# Reading a nanobody interface on a Flavobacterium response regulator

The target is a response regulator from Flavobacterium.

Target sequence, numbered sequentially from 1: MDSRTIYYLDIDNEDLYFFKHVIEALGHRISIYKDGYKMMQDLKQSETKPDILFLGTHMPILNGKELIVILKNSENLKAIPIVIVSGALPKKLLRHYQDAGVKHIMKKTKGTDYKAAFKEVLEMKFVL

Starting nanobody, numbered the same way: EVQLVESGGGLVQAGGSLRLSCVASGIGASLEFMAWYRQPPGNERDWVATIWGDGPYYADSVKGRFTVSRDNAKNTLYLQMNSLEPEDTATYYCWDGKNQIWGQGTLVTVSS

In silico complex, binder last:
């Protein structure tokens, strides 16, 4: 029922726009980013922080590993839940995200019911 | 328009220290969102440290050994590198996140 505010940073334009349409169809607000600097500026300047932040992997600048370190060590931003969105995730990288305190990973695999997957994650925000 | 020039690289023995500098110049130059990256020989560019907001912030591999700082009066970003290890051998690059500009890099070689 309540509208959530979501940020999503990824390099893949098709995924960004596809997930934007899915999340908006669920009745939520989403800002999509290809540029980590622009996302970080919005995080710094906005009076209303996002309820949840989705991060793709393998960005060349401000990738998921460095962004997690920055966000988790920022007093104003560390409480924002982070979800990693990935198609394939090597075990070494998965362990790194888990060690950094990331609790949820959403897979981008063929056949995934993304409407159900996003609905589940967005309802979990109070537990995270 | 904005230009970044790194300096201070060189050959150093393991356990040693170096201080790198990155001088920012040109209209629009500022130090509000700056980072150090490094590229080991034959590998991809890897994040080292960032100054932004209430940071600095560091990669796990350098935390406790490296310190990033800035001098706004000189438009200069610094990277103090202590307890250097052979794995720190790389070309070090300064990056301006606001203007999305790279420096040309300075080579650091750590010998065992």

Everything said here about structure and binding, outcomes included, comes from computation and not from measurement.

## CDR2 and its neighbor F33

Problem. Consider F33M with Y57V. Does the pair raise, lower, or preserve binding to the target?

Solution. It is predicted to preserve it, so the best design so far is still the starting one. The binder's F33, in CDR1, rests against the target's Y37 and L62, and M33 does the same. In CDR2, Y57 lies against the target's I70 and N73; V57 keeps both and adds V69. The likely reason for the tie is that both new side chains are nonpolar enough to hold the same greasy surface.

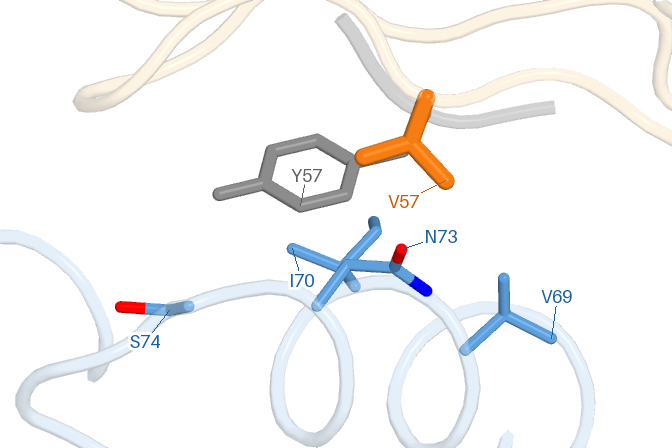
Close-up of Y57V, with the old side chain gray, the new one orange, and the target's V69, I70, N73 and S74 blue. In every panel, a dashed line is a polar contact in that particular model; the text goes by what most predictions agree on, which may be fewer bonds.

Problem. Suppose W52I, Y57N and Y58W were introduced into the binder. What would happen to its binding?

Solution. It would probably weaken, and by a large margin, so this candidate is dropped. All three edits are in CDR2. W52 spans the target's M40, K44, I70 and L77, Y57 covers I70 and N73, and Y58 only grazes V69. The prediction settles on no reliable placement for the new side chains. A fair inference is that isoleucine is too small to cover what tryptophan covered, though the three edits cannot be separated.

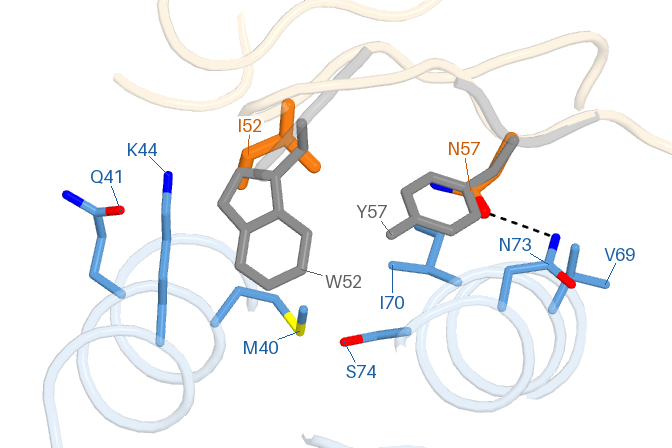
Close-up of W52I and Y57N, with the target's M40, Q41, K44, V69, I70, N73 and S74 drawn.

Problem. Does combining F33W, Y57M and Y58W make this binder stickier to the target?

Solution. No, far less sticky, according to the prediction; the starting design remains the best so far. F33 and Y57 give up their places against Y37 and L62, and against I70 and N73, and the replacements have no dependable pose. Tryptophan is bulkier than phenylalanine, so crowding at position 33 is one possible cause. The blame could equally lie with either CDR2 edit.

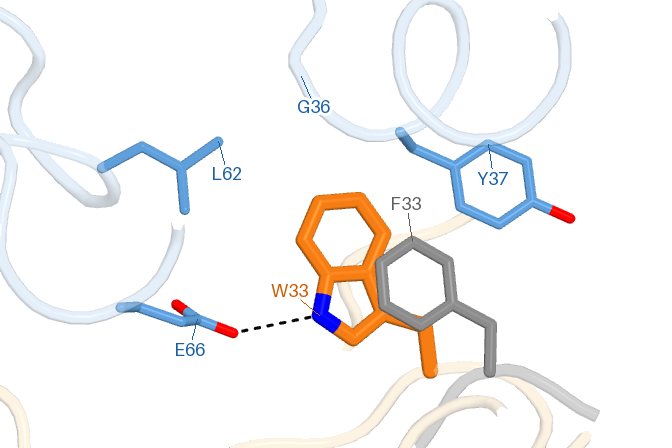
Close-up of F33W, with the target's G36, Y37, L62 and E66 drawn.

Problem. Any binding penalty from W52L plus Q100K?

Solution. Yes, a penalty is predicted, and the candidate is not kept. W52 is the broad CDR2 side chain lying over the target's M40, K44, I70 and L77. Q100, in CDR3, hydrogen-bonds to the target's D35. Neither replacement is placed with confidence. Leucine offers less surface than tryptophan, which may account for the loss. Lysine's positive charge should in principle suit D35, so this result alone does not condemn Q100K.

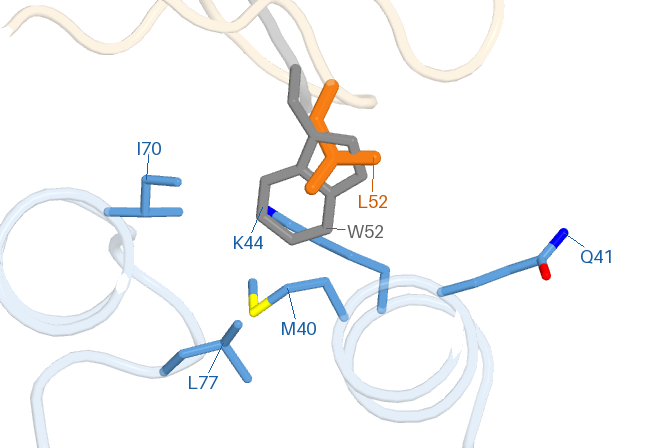
Close-up of W52L, with the target's M40, Q41, K44, I70 and L77 drawn.

Problem. With Y57I alone, is binding to the target tightened or loosened?

Solution. Loosened, by the look of the prediction, and severely. The best design so far does not change. Here the edit stands alone, so the loss belongs to it: Y57 leaves I70 and N73, and I57 finds no trustworthy position. Losing the aromatic ring is a tempting explanation, but the similar side chain of valine was tolerated here alongside F33M. The contacts do not explain the difference.

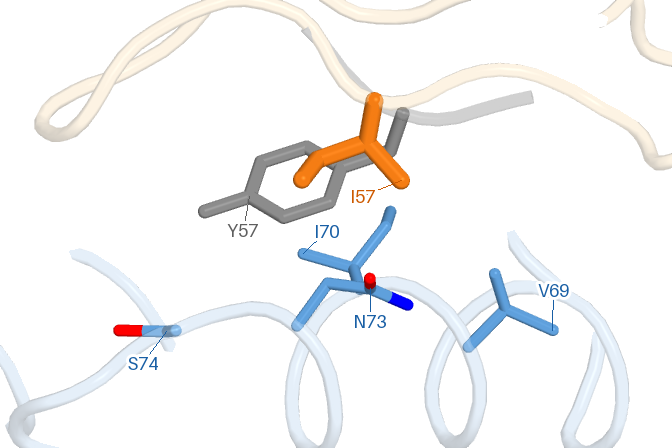
Close-up of Y57I, with the target's V69, I70, N73 and S74 drawn.

Problem. Consider F33L with Y57L. Does the pair raise, lower, or preserve binding to the target?

Solution. It lowers it greatly, the computation suggests, and the starting design stays in place. Both aromatic side chains become leucine, one facing the target's Y37 and L62, the other I70 and N73. No confident arrangement emerges for either. Leucine is greasy, so greasiness alone seems insufficient at these two positions; which of the edits does more harm is unknown.

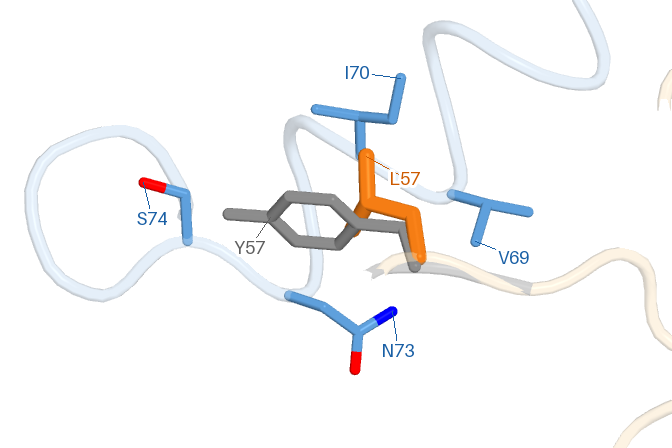
Close-up of Y57L, the variant laid onto the earlier design's pose, with the target's V69, I70, N73 and S74 drawn.

## CDR1 and the target's lysine edge

Problem. Suppose E32R and T50V were introduced into the binder. What would happen to its binding?

Solution. It would probably weaken a great deal, so neither edit is carried forward. E32, in CDR1, lightly brushes the target's Y37 and Q41, while T50, in CDR2, sits against I70. The variant's contacts cannot be read reliably. Arginine reverses the charge at position 32, and the target's K44 is close by, so repulsion between positive charges is a reasonable inference. T50V may contribute as well.

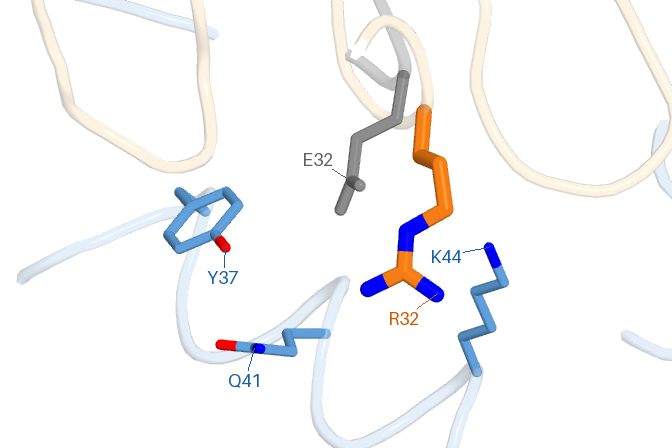
Close-up of E32R, with the target's Y37, Q41 and K44 drawn.

Problem. Does the set F33R, D54G and G97R make this binder stickier to the target?

Solution. No, less sticky, as predicted, and the best design so far is again unchanged. F33 rests on the target's Y37 and L62. D54, in CDR2, comes only marginally near E75, and G97, in CDR3, only marginally near Y37. None of the new residues has a settled pose. Placing a charged arginine where an aromatic ring met Y37 and L62 probably costs something, but the three edits arrive together and their shares are unknown.

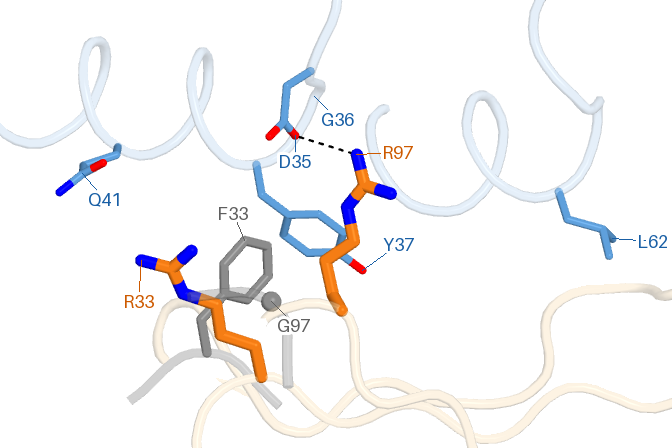
Close-up of F33R and G97R, with the target's D35, G36, Y37, Q41 and L62 drawn.

## CDR3 across D35 and Y37

Problem. Any binding penalty from K98L?

Solution. None; it is a predicted bonus, and this candidate becomes the best design so far. K98, in CDR3, lies against the target's Y37, whereas L98 lies against Q41. Its neighbor Q100 shifts too, exchanging a hydrogen bond with D35 for a hydrogen bond and packing with Y37. The gain belongs to this single edit, but the contacts show a rearrangement and not an obvious reason for it.

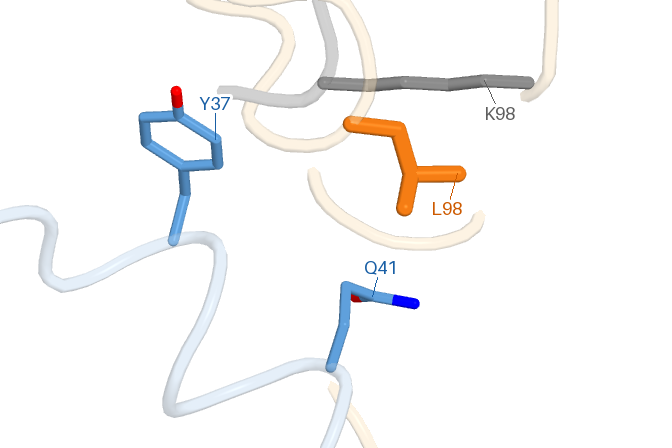
Close-up of K98L, with the target's Y37 and Q41 drawn.

Problem. With E32D and F33L, is binding to the target tightened or loosened?

Solution. Loosened, by the look of the prediction, so the design carrying L98 stays the best so far. In that design E32 forms a salt bridge with the target's K44, and F33 touches Y37 and M40. D32 has no lasting target contact, and L33 keeps only Y37. Elsewhere, the binder's own Y37 leaves E66 for a hydrogen bond with the target's Y37, and Q100 turns from Y37 back to D35. Aspartate is shorter than glutamate, which may be why the salt bridge is lost, but F33L could matter just as much.

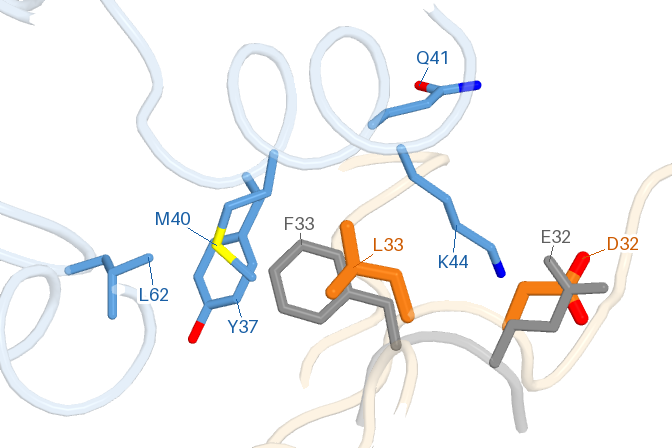
Close-up of F33L and E32D, with the target's Y37, M40, Q41, K44 and L62 drawn.

Problem. Consider E32D, G97M and Q100K together. Do they raise, lower, or preserve binding to the target?

Solution. They raise it, the prediction says, and all three are carried forward. D32 again lacks a steady partner, so the salt bridge to K44 is gone. In CDR3, glycine 97 had only skimmed the target's Y37, while M97 settles against I61 and L62. K100 gives up Q100's contacts with Y37 and forms a salt bridge with D35. L98 moves from Q41 to Y37, and W52 gains a hydrogen bond to Q41. The plausible source of the gain is a greasy side chain meeting greasy residues and a positive charge meeting a negative one, though no variant separates them.

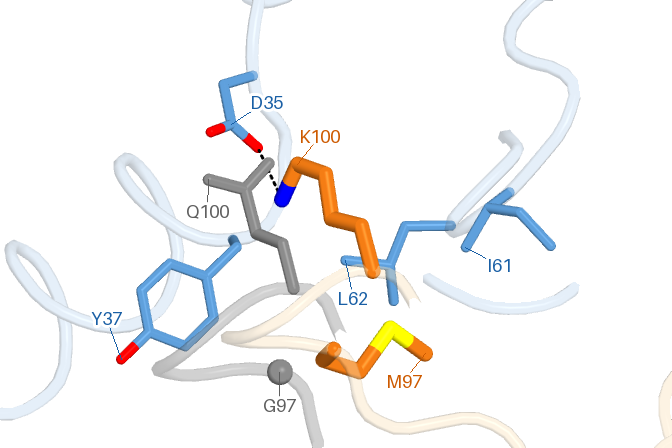
Close-up of G97M and Q100K, with the target's D35, Y37, I61 and L62 drawn.

Problem. Suppose P56T and L98K were introduced into the binder. What would happen to its binding?

Solution. It would likely improve, and the pair joins the best design so far. Position 56, in CDR2, has no steady target contact before or after. At position 98 lysine returns, and like the leucine it replaces, it rests against the target's Y37. The visible changes lie elsewhere: D32 now forms a salt bridge with K44, and Y57 exchanges packing against S74 for a hydrogen bond to it. These may help, but how the two edits bring them about is not clear from the contacts.

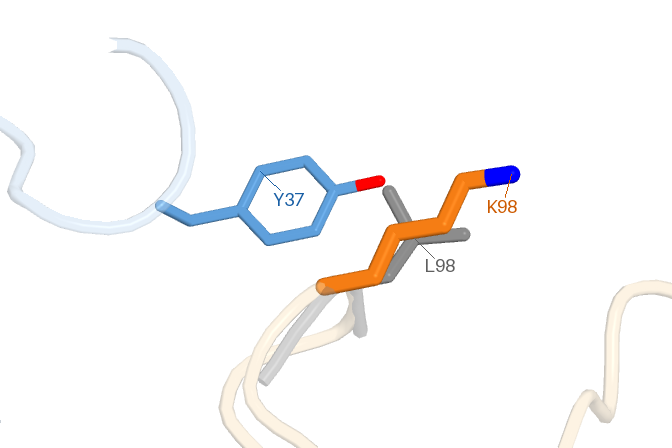
Close-up of L98K, with the target's Y37 drawn.

Problem. Does pairing K98R with K100N make this binder stickier to the target?

Solution. No, far less sticky by prediction, so both lysines stay. K98 lies against the target's Y37 and K100 is in a salt bridge with D35; the replacements cannot be placed confidently. Asparagine carries no charge and so cannot keep that salt bridge, a likely part of the loss. Arginine retains the positive charge at 98, but its own effect is hidden by the pairing.

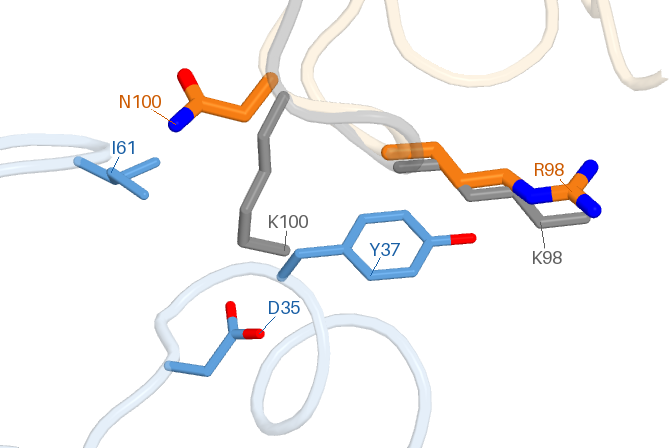
Close-up of K100N and K98R, with the target's D35, Y37 and I61 drawn.

## The CDR2 rim and CDR1 once more

Problem. Any binding penalty from Y58S?

Solution. None, and no bonus either, as far as the prediction can tell; the best design so far keeps Y58. Tyrosine at this CDR2 position has only a glancing contact with the target's V69, and so does serine. With so little touching the target, the side chain probably has little to lose.

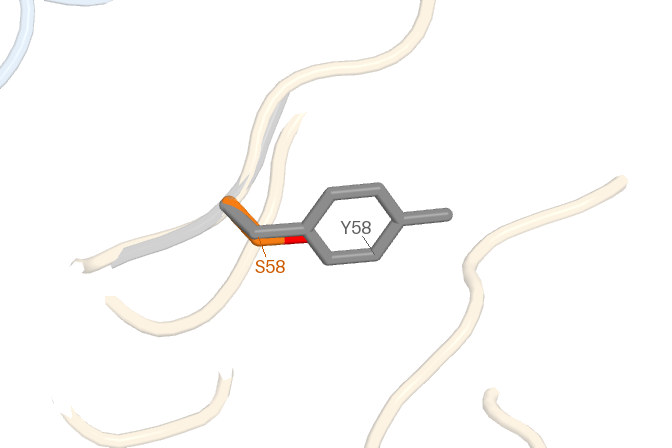
Close-up of Y58S; no target residue is close enough to be drawn.

Problem. With D32E, T50V and Y58H, is binding to the target tightened or loosened?

Solution. Loosened, by the look of the prediction, and heavily, so the candidate is set aside. Yet the edited positions keep their contacts: E32 still pairs with K44, V50 still sits against I70, and H58 still just reaches V69. The changes are nearby. F33 gives up M40 and L62 for Q41, W52 loses its hydrogen bond to Q41, and the binder's D46 gains a salt bridge with K65. The weaker hold of F33 and W52 may matter, but the contacts do not clearly account for so large a drop.

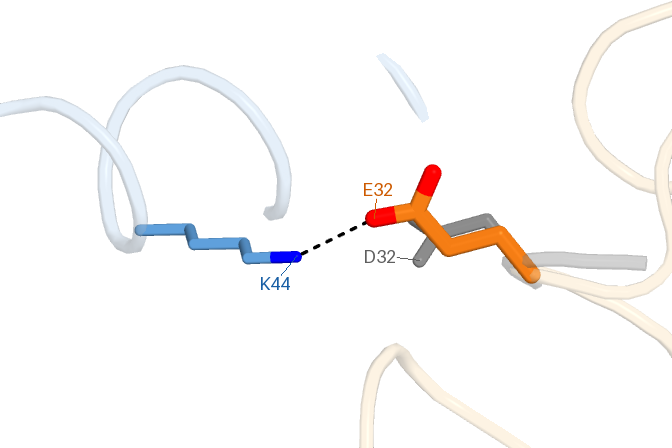
Close-up of D32E, with the target's K44 drawn.

Problem. Consider F33W with Y58K. Does the pair raise, lower, or preserve binding to the target?

Solution. It is expected to lower it, and the best design so far stands. F33 rests on the target's Y37, M40 and L62. W33 keeps Y37 and M40, gives up L62, and gains I70 and a hydrogen bond to E66. K58 still only skims V69. Around them, D32 loses its salt bridge with K44, W52 loses its hydrogen bond to Q41, and T50 moves from I70 to E66, while M97 gains Y37. The larger tryptophan may be disturbing its neighbors, so that new contacts fail to repay the lost ones.

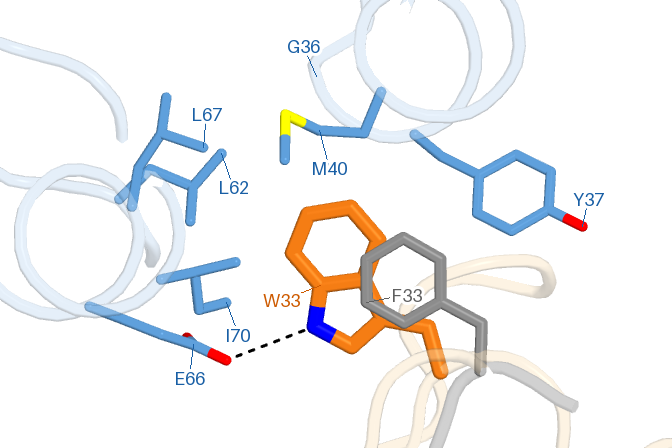
Close-up of F33W, with the target's G36, Y37, M40, L62, E66, L67 and I70 drawn.

## The whole interface

The best design overall is the one that took up P56T and L98K. It differs from the start by E32D, P56T, G97M and Q100K, with K98 restored, and is predicted to bind far better than the start.

Final nanobody: EVQLVESGGGLVQAGGSLRLSCVASGIGASLDFMAWYRQPPGNERDWVATIWGDGTYYADSVKGRFTVSRDNAKNTLYLQMNSLEPEDTATYYCWDMKNKIWGQGTLVTVSS

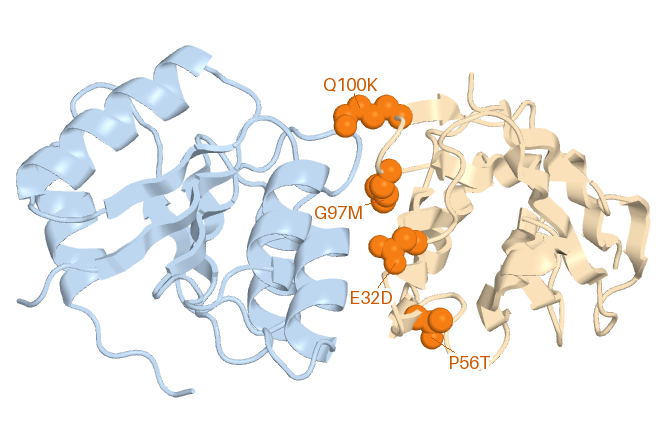
The whole final complex, target pale blue and binder pale orange, with the side chains that differ from the start shown as orange spheres.

## What this target wants from a binder

The predictions favor a broad, greasy center with matched charges around it. Position 52 calls for a wide aromatic side chain: W52 covers the target's M40, K44, I70 and L77, and both smaller replacements appear only in losing combinations. Position 57 is best left as tyrosine, against I70 and N73. Isoleucine alone is predicted to be very costly, yet valine passed alongside F33M, so the rule is not simply "aromatic only." At position 33, phenylalanine is the safe choice. Methionine was tolerated with Y57V, while leucine, arginine and the larger tryptophan all sat in losing sets.

Charge should answer charge. Near K44, position 32 favors an acid; arginine fared badly there, though T50V came with it. Opposite D35, lysine at 100 belongs to the best design, but it did not rescue a candidate that also lost W52. Methionine at 97 suits I61 and L62, with its benefit inferred from a winning group. Position 98 depends on its surroundings: leucine helped by itself in the starting design, and lysine was favored later together with P56T.

The predictions advise against T50V, which lost twice in company, even when its contact with I70 survived. Position 58 seems to carry little, since serine changed almost nothing. W95 in CDR3 and the framework residues Y37, W47 and W102 also line the interface, but none was edited, so keeping them is caution and not a tested lesson.